The site on this bacterial acyl-CoA thioesterase poses a problem of mixed chemistry. Its helices present glutamates side by side with aliphatic and aromatic residues, while nearby strands add nonpolar surface and a loop supplies an arginine. A binder must cover the nonpolar patches without leaving the neighbouring charges stripped of water and unpaired.

The target sequence is: MKSPIYSHKIKTRYAETDKMGFIHHSVYLIYLEEARTLLWESIGYPYYKMEEEGYFVVVLSTNLEYKKPSFYGDILRIDILKIEDNGITFDYYYSIYNETKNYLSVFAKTRHAFLNSEKKLIRIPKNINEIVKKFI

The starting binder, a nanobody, is: QVQLQESGGGLVQPGGSLRLSCIASGRTLSVYRMGWFRQVPGKERTFVSGILSLSGIPYYVNSVKGRFTISRDRAKNTVYLQMNSLKPEDTAVYYCAAKEVLQIGYYWGQGTQVTVSS

This is the structural model for those sequences.
Amino acid sequence: MKSPIYSHKIKTRYAETDKMGFIHHSVYLIYLEEARTLLWESIGYPYYKMEEEGYFVVVLSTNLEYKKPSFYGDILRIDILKIEDNGITFDYYYSIYNETKNYLSVFAKTRHAFLNSEKKLIRIPKNINEIVKKFI
Amino acid sequence: QVQLQESGGGLVQPGGSLRLSCIASGRTLSVYRMGWFRQVPGKERTFVSGILSLSGIPYYVNSVKGRFTISRDRAKNTVYLQMNSLKPEDTAVYYCAAKEVLQIGYYWGQGTQVTVSS
């Protein structure tokens, strides 16, 4: 069993739930965004540094598979499982495990690309690509 | 669709403290990070500190670590920057910023002037 690239735990709050008590499906996108942000902060190359250098990450697509719901007060572990370099695009793979109830809650994939300051699509910057390759 | 209103700037002596506030309004559900940038005349805006919306985890540029503390009050949709041990080089216009998921750019407040001089 391979270790995730990055893991982050969060306790869910009432404001994140819908009227049925389920965590609203759109909130999971924010969990994923926070996990990516924390990963790059932990590497020492945070998003704000990339942006100062003229590199902007955009999300091209998201795919989430909601296996089992999570509820207010649950402890969730967001795992970034791997990063795949596809040349111009790169993909993150995630799982969200419900530690309170002991099950896989969500399986997710997001696809990304870089833009320059003129909002034009560019290949992954070389220095960033070297970092990404270490996670293969 | 997100409006940001800063307050709390002013004139303070070196070694002093100020607390900035930023109230967010509008469609804030998809905002995943908020923070502060600052700008001195003739230079680009630079990052100061940020806070993640759901986890509340703060992060800082090295030059302010240990002196500045970012926090939030979710009930008031407000982010605070407590600035202690202020130095003349902290003099700048401070801007609140917010970023939504799937957005490239930031929403910006109007800025609040912080001046540190004796």

Residues are numbered sequentially along each chain, without an antibody numbering scheme. All structures and binding outcomes here are computed, and none is measured. Every mutation is in the binder, and each trial is built on and compared with the working design, the best one so far.

## Trial 1: L54A

The CDR2 mutation L54A outperforms the starting design in silico. Leu54 lies against the target's Glu16, Ile30 and Tyr31, and its backbone hydrogen-bonds to Arg13 and Glu34. Ala54 retains the Tyr31 contact and the Glu34 bond, loses the rest and meets the target's Ile10. Elsewhere, binder Val101 reaches target Leu29. The smaller side chain may let the loop settle more comfortably. Ala54 is carried forward.

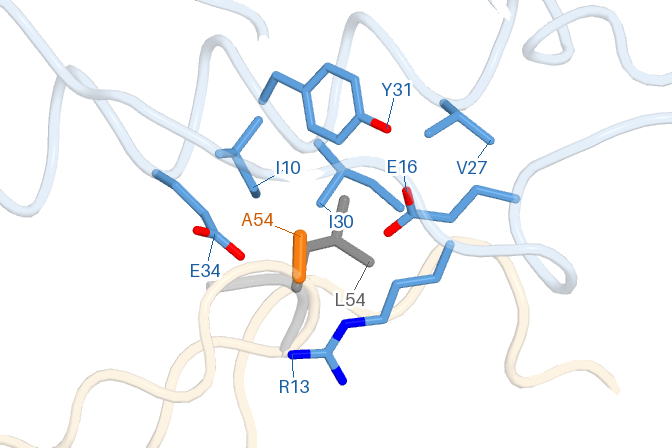
L54A near target Ile10, Tyr31 and Glu34, with the old side chain in gray, the new in orange and target residues in blue. Only one of the repeated predictions is pictured each time, with dashes for its possible hydrogen bonds; the text goes by what most predictions agree on, which may be fewer bonds.

## Trial 2: S30L and Y106R

Together, S30L in CDR1 and Y106R in CDR3 outperform the working design in silico. Ser30 only grazes target Ile30, whereas Leu30 rests against target Ser26. Arg106 replaces the tyrosine's hydrogen bond and packing at target Glu51 with a salt bridge, while binder Arg33 loses its own bridge to that glutamate. Either the added nonpolar surface or the new charge pair could be responsible. Both mutations are kept.

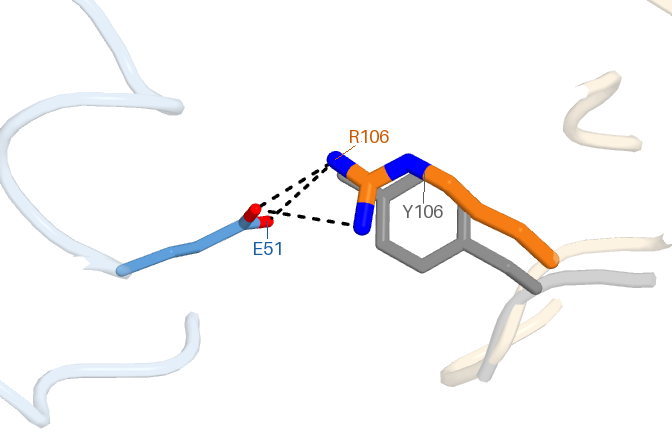
Y106R beside target Glu51.

## Trial 3: L29Q

L29Q, in CDR1, performs about as well as the working design in silico. Binder Leu29 contacts target Val27, but the polar glutamine merely brushes target Ile30, and binder Leu30 loses its hold on Ser26. These CDR1 contacts appear to contribute little. The leucine stays.

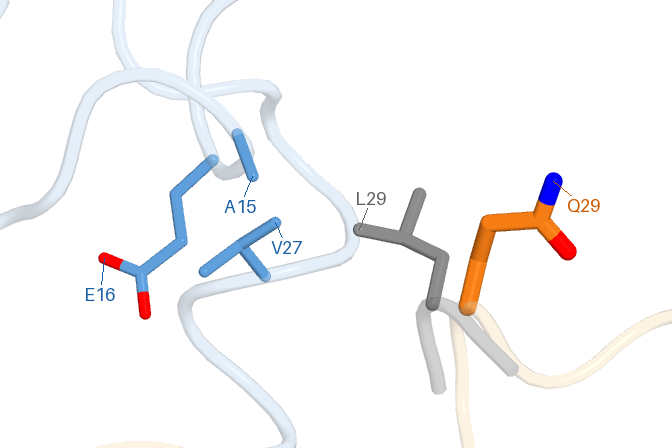
L29Q with target Ala15, Glu16 and Val27.

## Trial 4: L52K and L102K

With L52K in CDR2 and L102K in CDR3, the design underperforms by a wide margin in silico. Leu52 normally lies across the target's Glu34, Thr37 and Leu38, and Leu102 touches target Val59 while its backbone bonds to Glu33. The mutant cannot be placed reliably on the target, so its contacts are unknown. Charging two nonpolar contact residues at once may be too disruptive, and both changes are discarded.

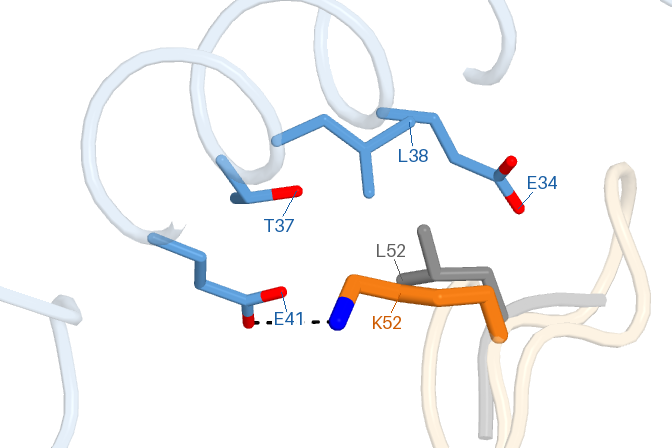
The site of L52K, with target Glu34, Thr37, Leu38 and Glu41.

## Trial 5: L30F and Y32W

The CDR1 pair L30F and Y32W underperforms in silico. Phe30 meets target Ser26 just as the leucine does. Trp32 preserves the tyrosine's packing against target Ile30 and Glu33 and extends to Thr37, but gives up the hydrogen bond to Glu33. The added bulk evidently brings no net benefit, although neither ring can be singled out. Neither is retained.

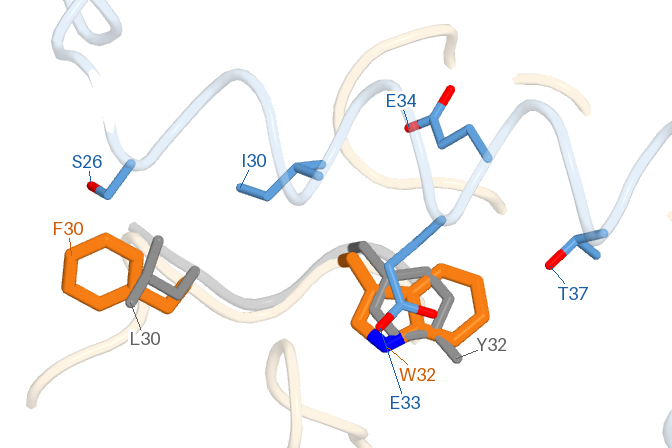
Y32W and L30F with target Ser26, Ile30, Glu33 and Thr37.

## Trial 6: V31I and Y32W

Combining V31I with Y32W leaves performance in silico essentially level. Binder residue 31 skims target Ile30 as either valine or isoleucine, and Trp32 again trades the Glu33 hydrogen bond for contact with Thr37. Binder Leu102 gains target Leu29, while binder Leu52, Tyr59 and Val101 lose touch with Thr37, Tyr48 and Glu33, respectively. Tryptophan can thus be accommodated, which casts some suspicion on Phe30 in the previous trial. The working design stands.

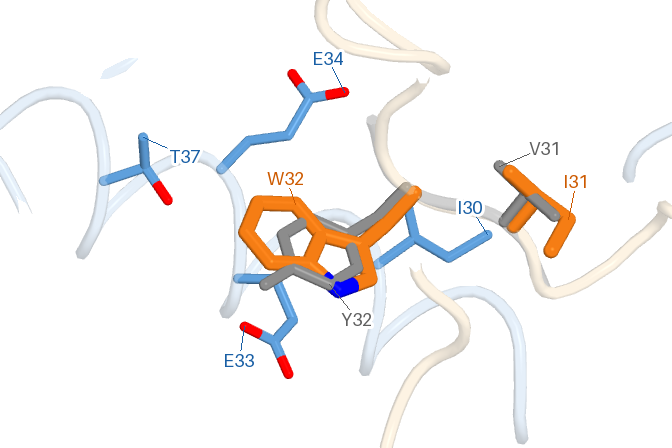
Y32W and V31I with target Ile30, Glu33 and Thr37.

## Trial 7: Y32R and A54L

Y32R and A54L together underperform heavily in silico. Arg32 forms a salt bridge with target Glu33 but leaves Ile30. Leu54 spreads over the target's Glu16, Ile30, Tyr31 and Glu34, while binder Leu30 and Val101 lose Ser26 and Glu33, respectively. Binder Lys99 gains a bridge to Glu51. Restoring the leucine reverses an earlier gain and plausibly explains part of the loss, but the arginine's share cannot be separated here. Both are dropped.

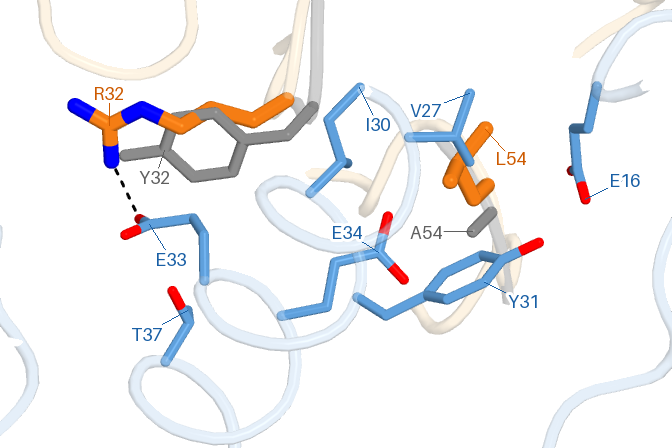
A54L and Y32R with target Glu16, Ile30, Tyr31, Glu33 and Glu34.

## Trial 8: G56D and Y59F

A design carrying G56D and Y59F, both in CDR2, outperforms the working design in silico. Gly56 has no lasting contact, whereas Asp56 forms a salt bridge with target Arg13, and binder Arg72 no longer sits close to that like charge. Phe59, lacking the hydroxyl, keeps target Glu41 and exchanges Tyr48 for Leu38.

Elsewhere, the binder's Ala54 backbone bonds to Arg13, Lys99 pairs with Glu51 and Leu102 meets target Leu29, although Leu52 loses Thr37 and Val101 loses Glu33. Better charge matching and better nonpolar packing are both plausible causes. The pair joins the working design.

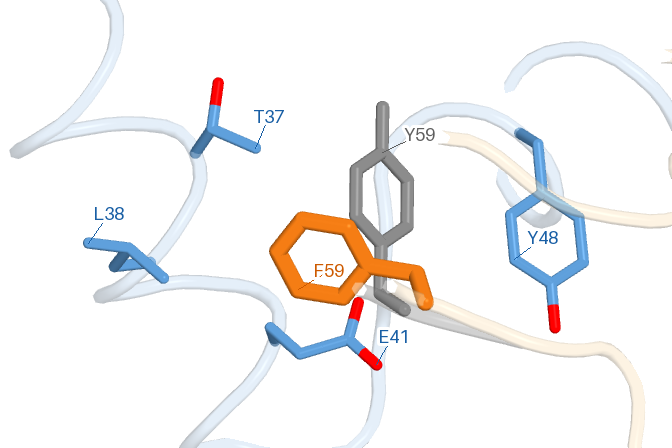
Y59F among target Thr37, Leu38, Glu41 and Tyr48.

## Trial 9: A54G

Trimming further with A54G underperforms in silico. The backbone bonds to target Arg13 and Glu34 survive, but the contact with Tyr31 disappears along with the methyl group, and glycine may also loosen the loop. Since alanine beats both leucine and glycine, this position seems to need a small side chain. Ala54 remains.

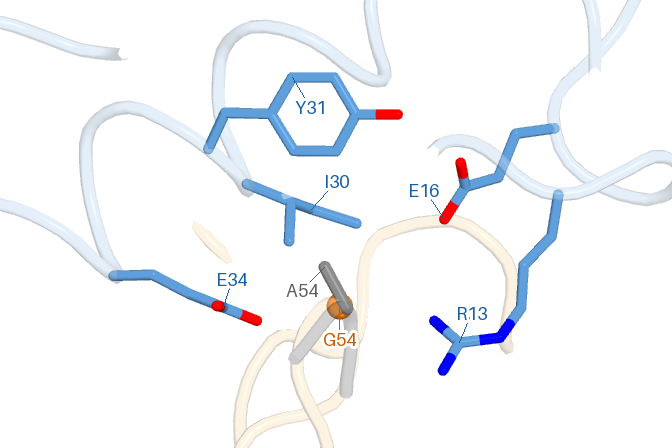
A54G with target Arg13, Tyr31 and Glu34.

## Trial 10: Y32Q and D56E

Y32Q with D56E makes no clear difference in silico. Gln32 still lies against target Ile30 and Glu33, without the hydrogen bond, and the longer Glu56 makes only glancing contact with Arg13. Binder Ser53 loses its backbone bond to Glu34, while Arg33 and Lys99 bridge to target Glu33, the lysine leaving Glu51. These new pairs may offset the losses. Neither mutation is adopted.

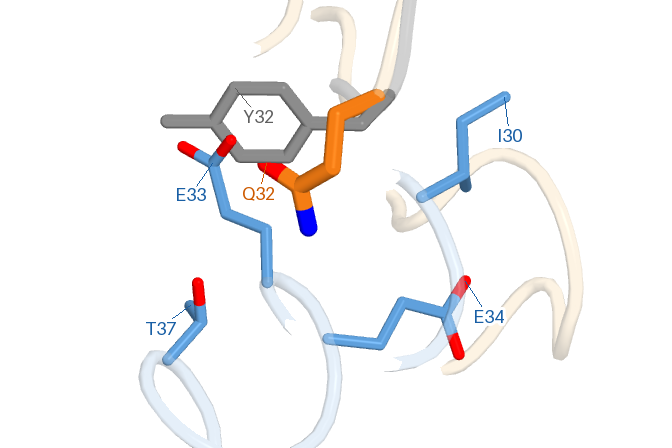
Y32Q with target Ile30, Glu33, Glu34 and Thr37.

## Trial 11: F59I

In silico, F59I roughly matches the working design. Ile59 keeps target Glu41 and swaps Leu38 for Tyr48, which binder Val61 also reaches, while binder Lys99 loses its bridge to Glu51. An aromatic ring appears unnecessary at this position, but with nothing gained, Phe59 stays.

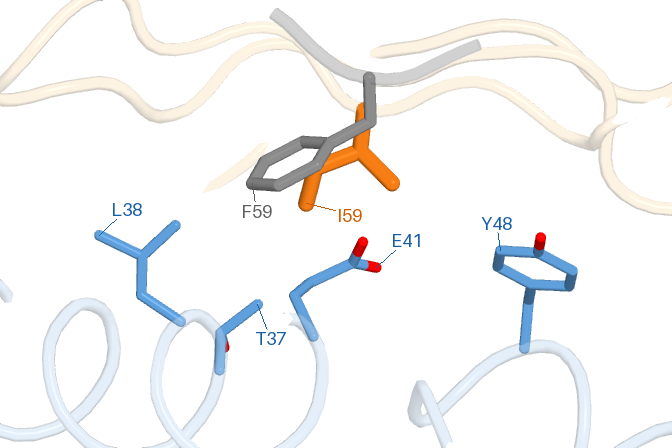
F59I with target Leu38, Glu41 and Tyr48.

## Trial 12: R33I and L102R

R33I in CDR1 and L102R in CDR3 neither outperform nor underperform the working design in silico. Binder Arg33 is only marginally in contact with target Thr37, and Ile33 finds no stable partner. Arg102 retains the leucine's contacts with target Leu29 and Val59, presumably through the aliphatic part of its side chain. Position 102 can therefore carry a charge, at least in this combination. The pair is set aside.

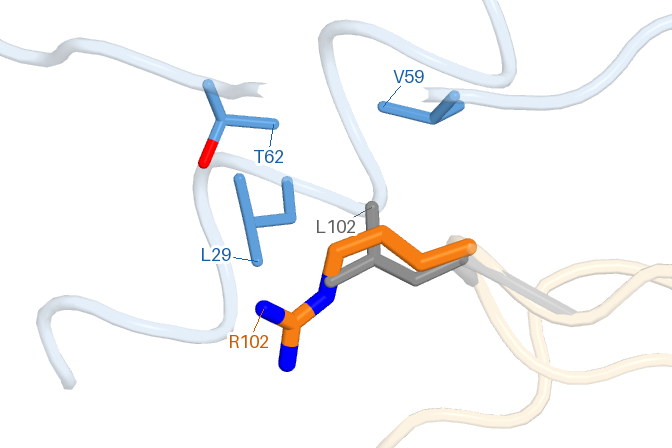
L102R with target Leu29, Val59 and Thr62.

## Trial 13: Y32F

Y32F performs on a par with the working design in silico. Removing the hydroxyl removes the hydrogen bond to target Glu33, while the ring still covers Ile30 and Glu33. That bond seems to add little, perhaps because water serves the glutamate equally well. Tyr32 is retained.

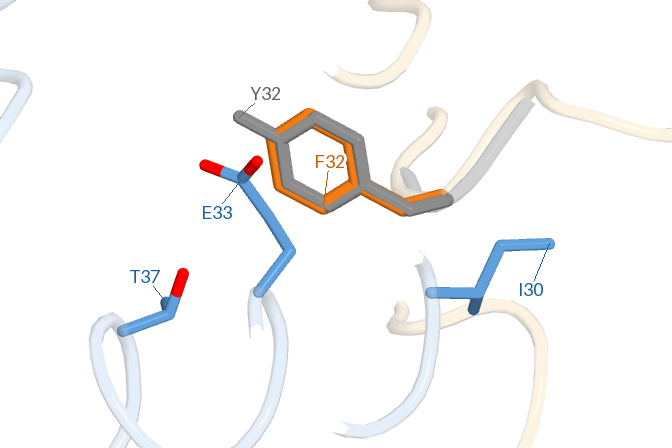
Y32F with target Ile30, Glu33 and Thr37.

## Trial 14: L29F and Y32R

Introducing L29F alongside Y32R yields a design that underperforms in silico. Phe29 adds target His24 to the existing Val27 contact. Arg32 stays against target Ile30 and Glu33 and replaces the hydrogen bond with a salt bridge. These apparently favourable contacts do not explain the decline, and both mutations are rejected.

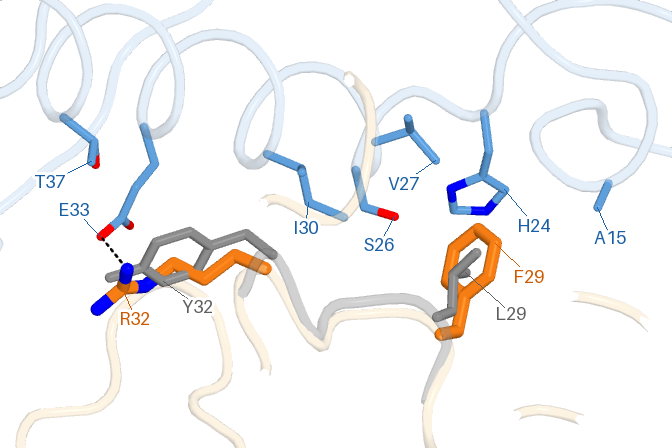
Y32R and L29F with target His24, Val27, Ile30 and Glu33.

## Trial 15: L52K

On its own, L52K underperforms in silico. Lys52 maintains the leucine's contacts with target Glu34 and Leu38 and adds a salt bridge to Glu41. Binder Phe59 shifts from Leu38 to Pro46 and Tyr48, and Val61 also meets Tyr48. The bridge probably fails to repay the cost of bringing a charge into this nonpolar cluster. Leu52 is kept.

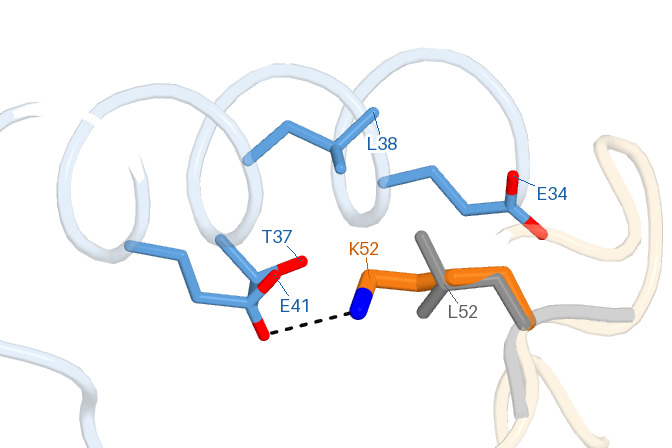
L52K with target Glu34, Leu38 and Glu41.

## Trial 16: S55K

The CDR2 mutation S55K underperforms sharply in silico. Ser55 hydrogen-bonds to target Glu34 through both backbone and side chain. Lys55 keeps only the backbone bond, reaching instead to target Ile10 and the backbone of Lys9. The binder also loses the salt bridges from Asp56 to Arg13 and from Lys99 to Glu51. The short hydroxyl side chain likely helps hold the loop in register, and it stays.

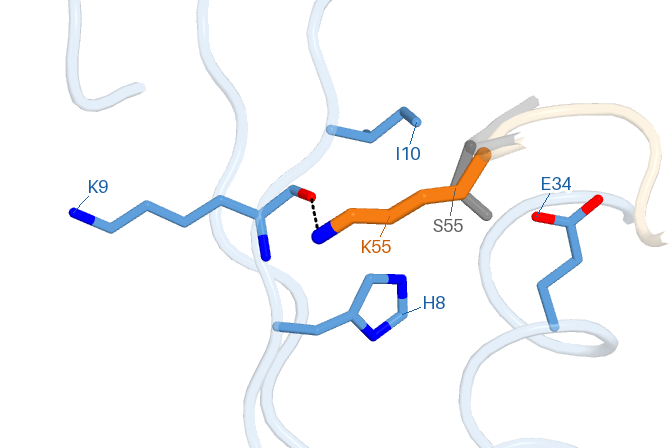
S55K with target Lys9, Ile10 and Glu34.

## Trial 17: Y32R

Y32R alone underperforms by a large margin in silico. Arg32 preserves the contacts with target Ile30 and Glu33 and forms a salt bridge in place of the hydrogen bond, so the contacts do not account for the loss. Phenylalanine is tolerated here, as are tryptophan and glutamine in combination with other mutations, whereas every arginine variant falls behind. One possible reason is the cost of desolvating a guanidinium group beside Ile30. The mutation is discarded.

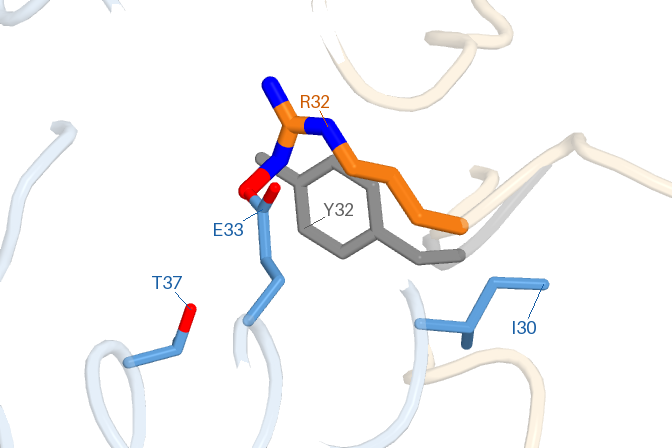
Y32R with target Ile30, Glu33 and Thr37.

## Trial 18: K99R

K99R, in CDR3, leaves the outcome in silico about unchanged. Both lysine and arginine form a salt bridge with target Glu51, suggesting that the shape of the cation matters little here. Lys99 remains.

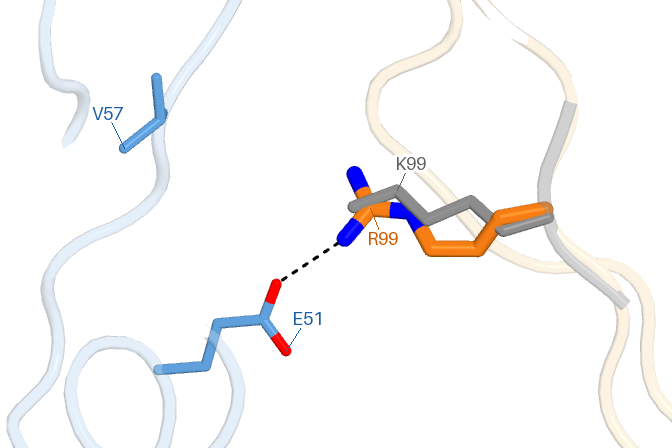
K99R with target Glu51 and Val57.

## What the predictions favor

The best design overall emerges from trial 8 and carries S30L, L54A, G56D, Y59F and Y106R. It far outperforms the starting nanobody in silico, and its interface is predicted with confidence.

Its sequence is: QVQLQESGGGLVQPGGSLRLSCIASGRTLLVYRMGWFRQVPGKERTFVSGILSASDIPFYVNSVKGRFTISRDRAKNTVYLQMNSLKPEDTAVYYCAAKEVLQIGRYWGQGTQVTVSS

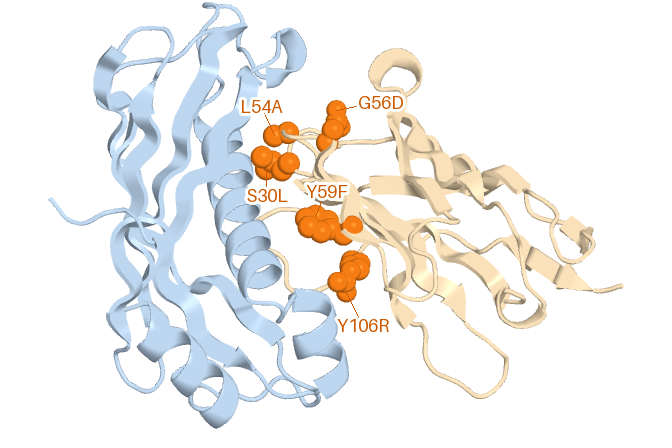
The final complex, with the target in pale blue, the binder in pale orange and side chains that differ from the start as orange spheres.

The predictions favor a CDR2 fitted closely around target Glu34, which bonds to the backbone of binder residues 53 to 55. Within that loop they favor serine at 55, alanine at 54 against target Tyr31, and leucine at 52 against Leu38. Position 59 accepts phenylalanine or isoleucine beside target Glu41.

Binder position 32 suits an uncharged side chain covering target Ile30 and Glu33, with the hydrogen bond optional. In CDR3, Val101, Leu102 and Ile104 cover the target's Leu29, Ile30, Val58 and Val59, although position 102 shows some tolerance for arginine. The favored design also pairs Asp56 with target Arg13, and Lys99 and Arg106 with target Glu51, though neither Asp56 nor Arg106 is tested alone.

The changes to avoid are leucine or glycine at 54, arginine at 32, and lysine at 52 or 55. Despite the site's many glutamates, a new salt bridge does not ensure stronger predicted binding, and the predictions favor keeping these central binder positions uncharged.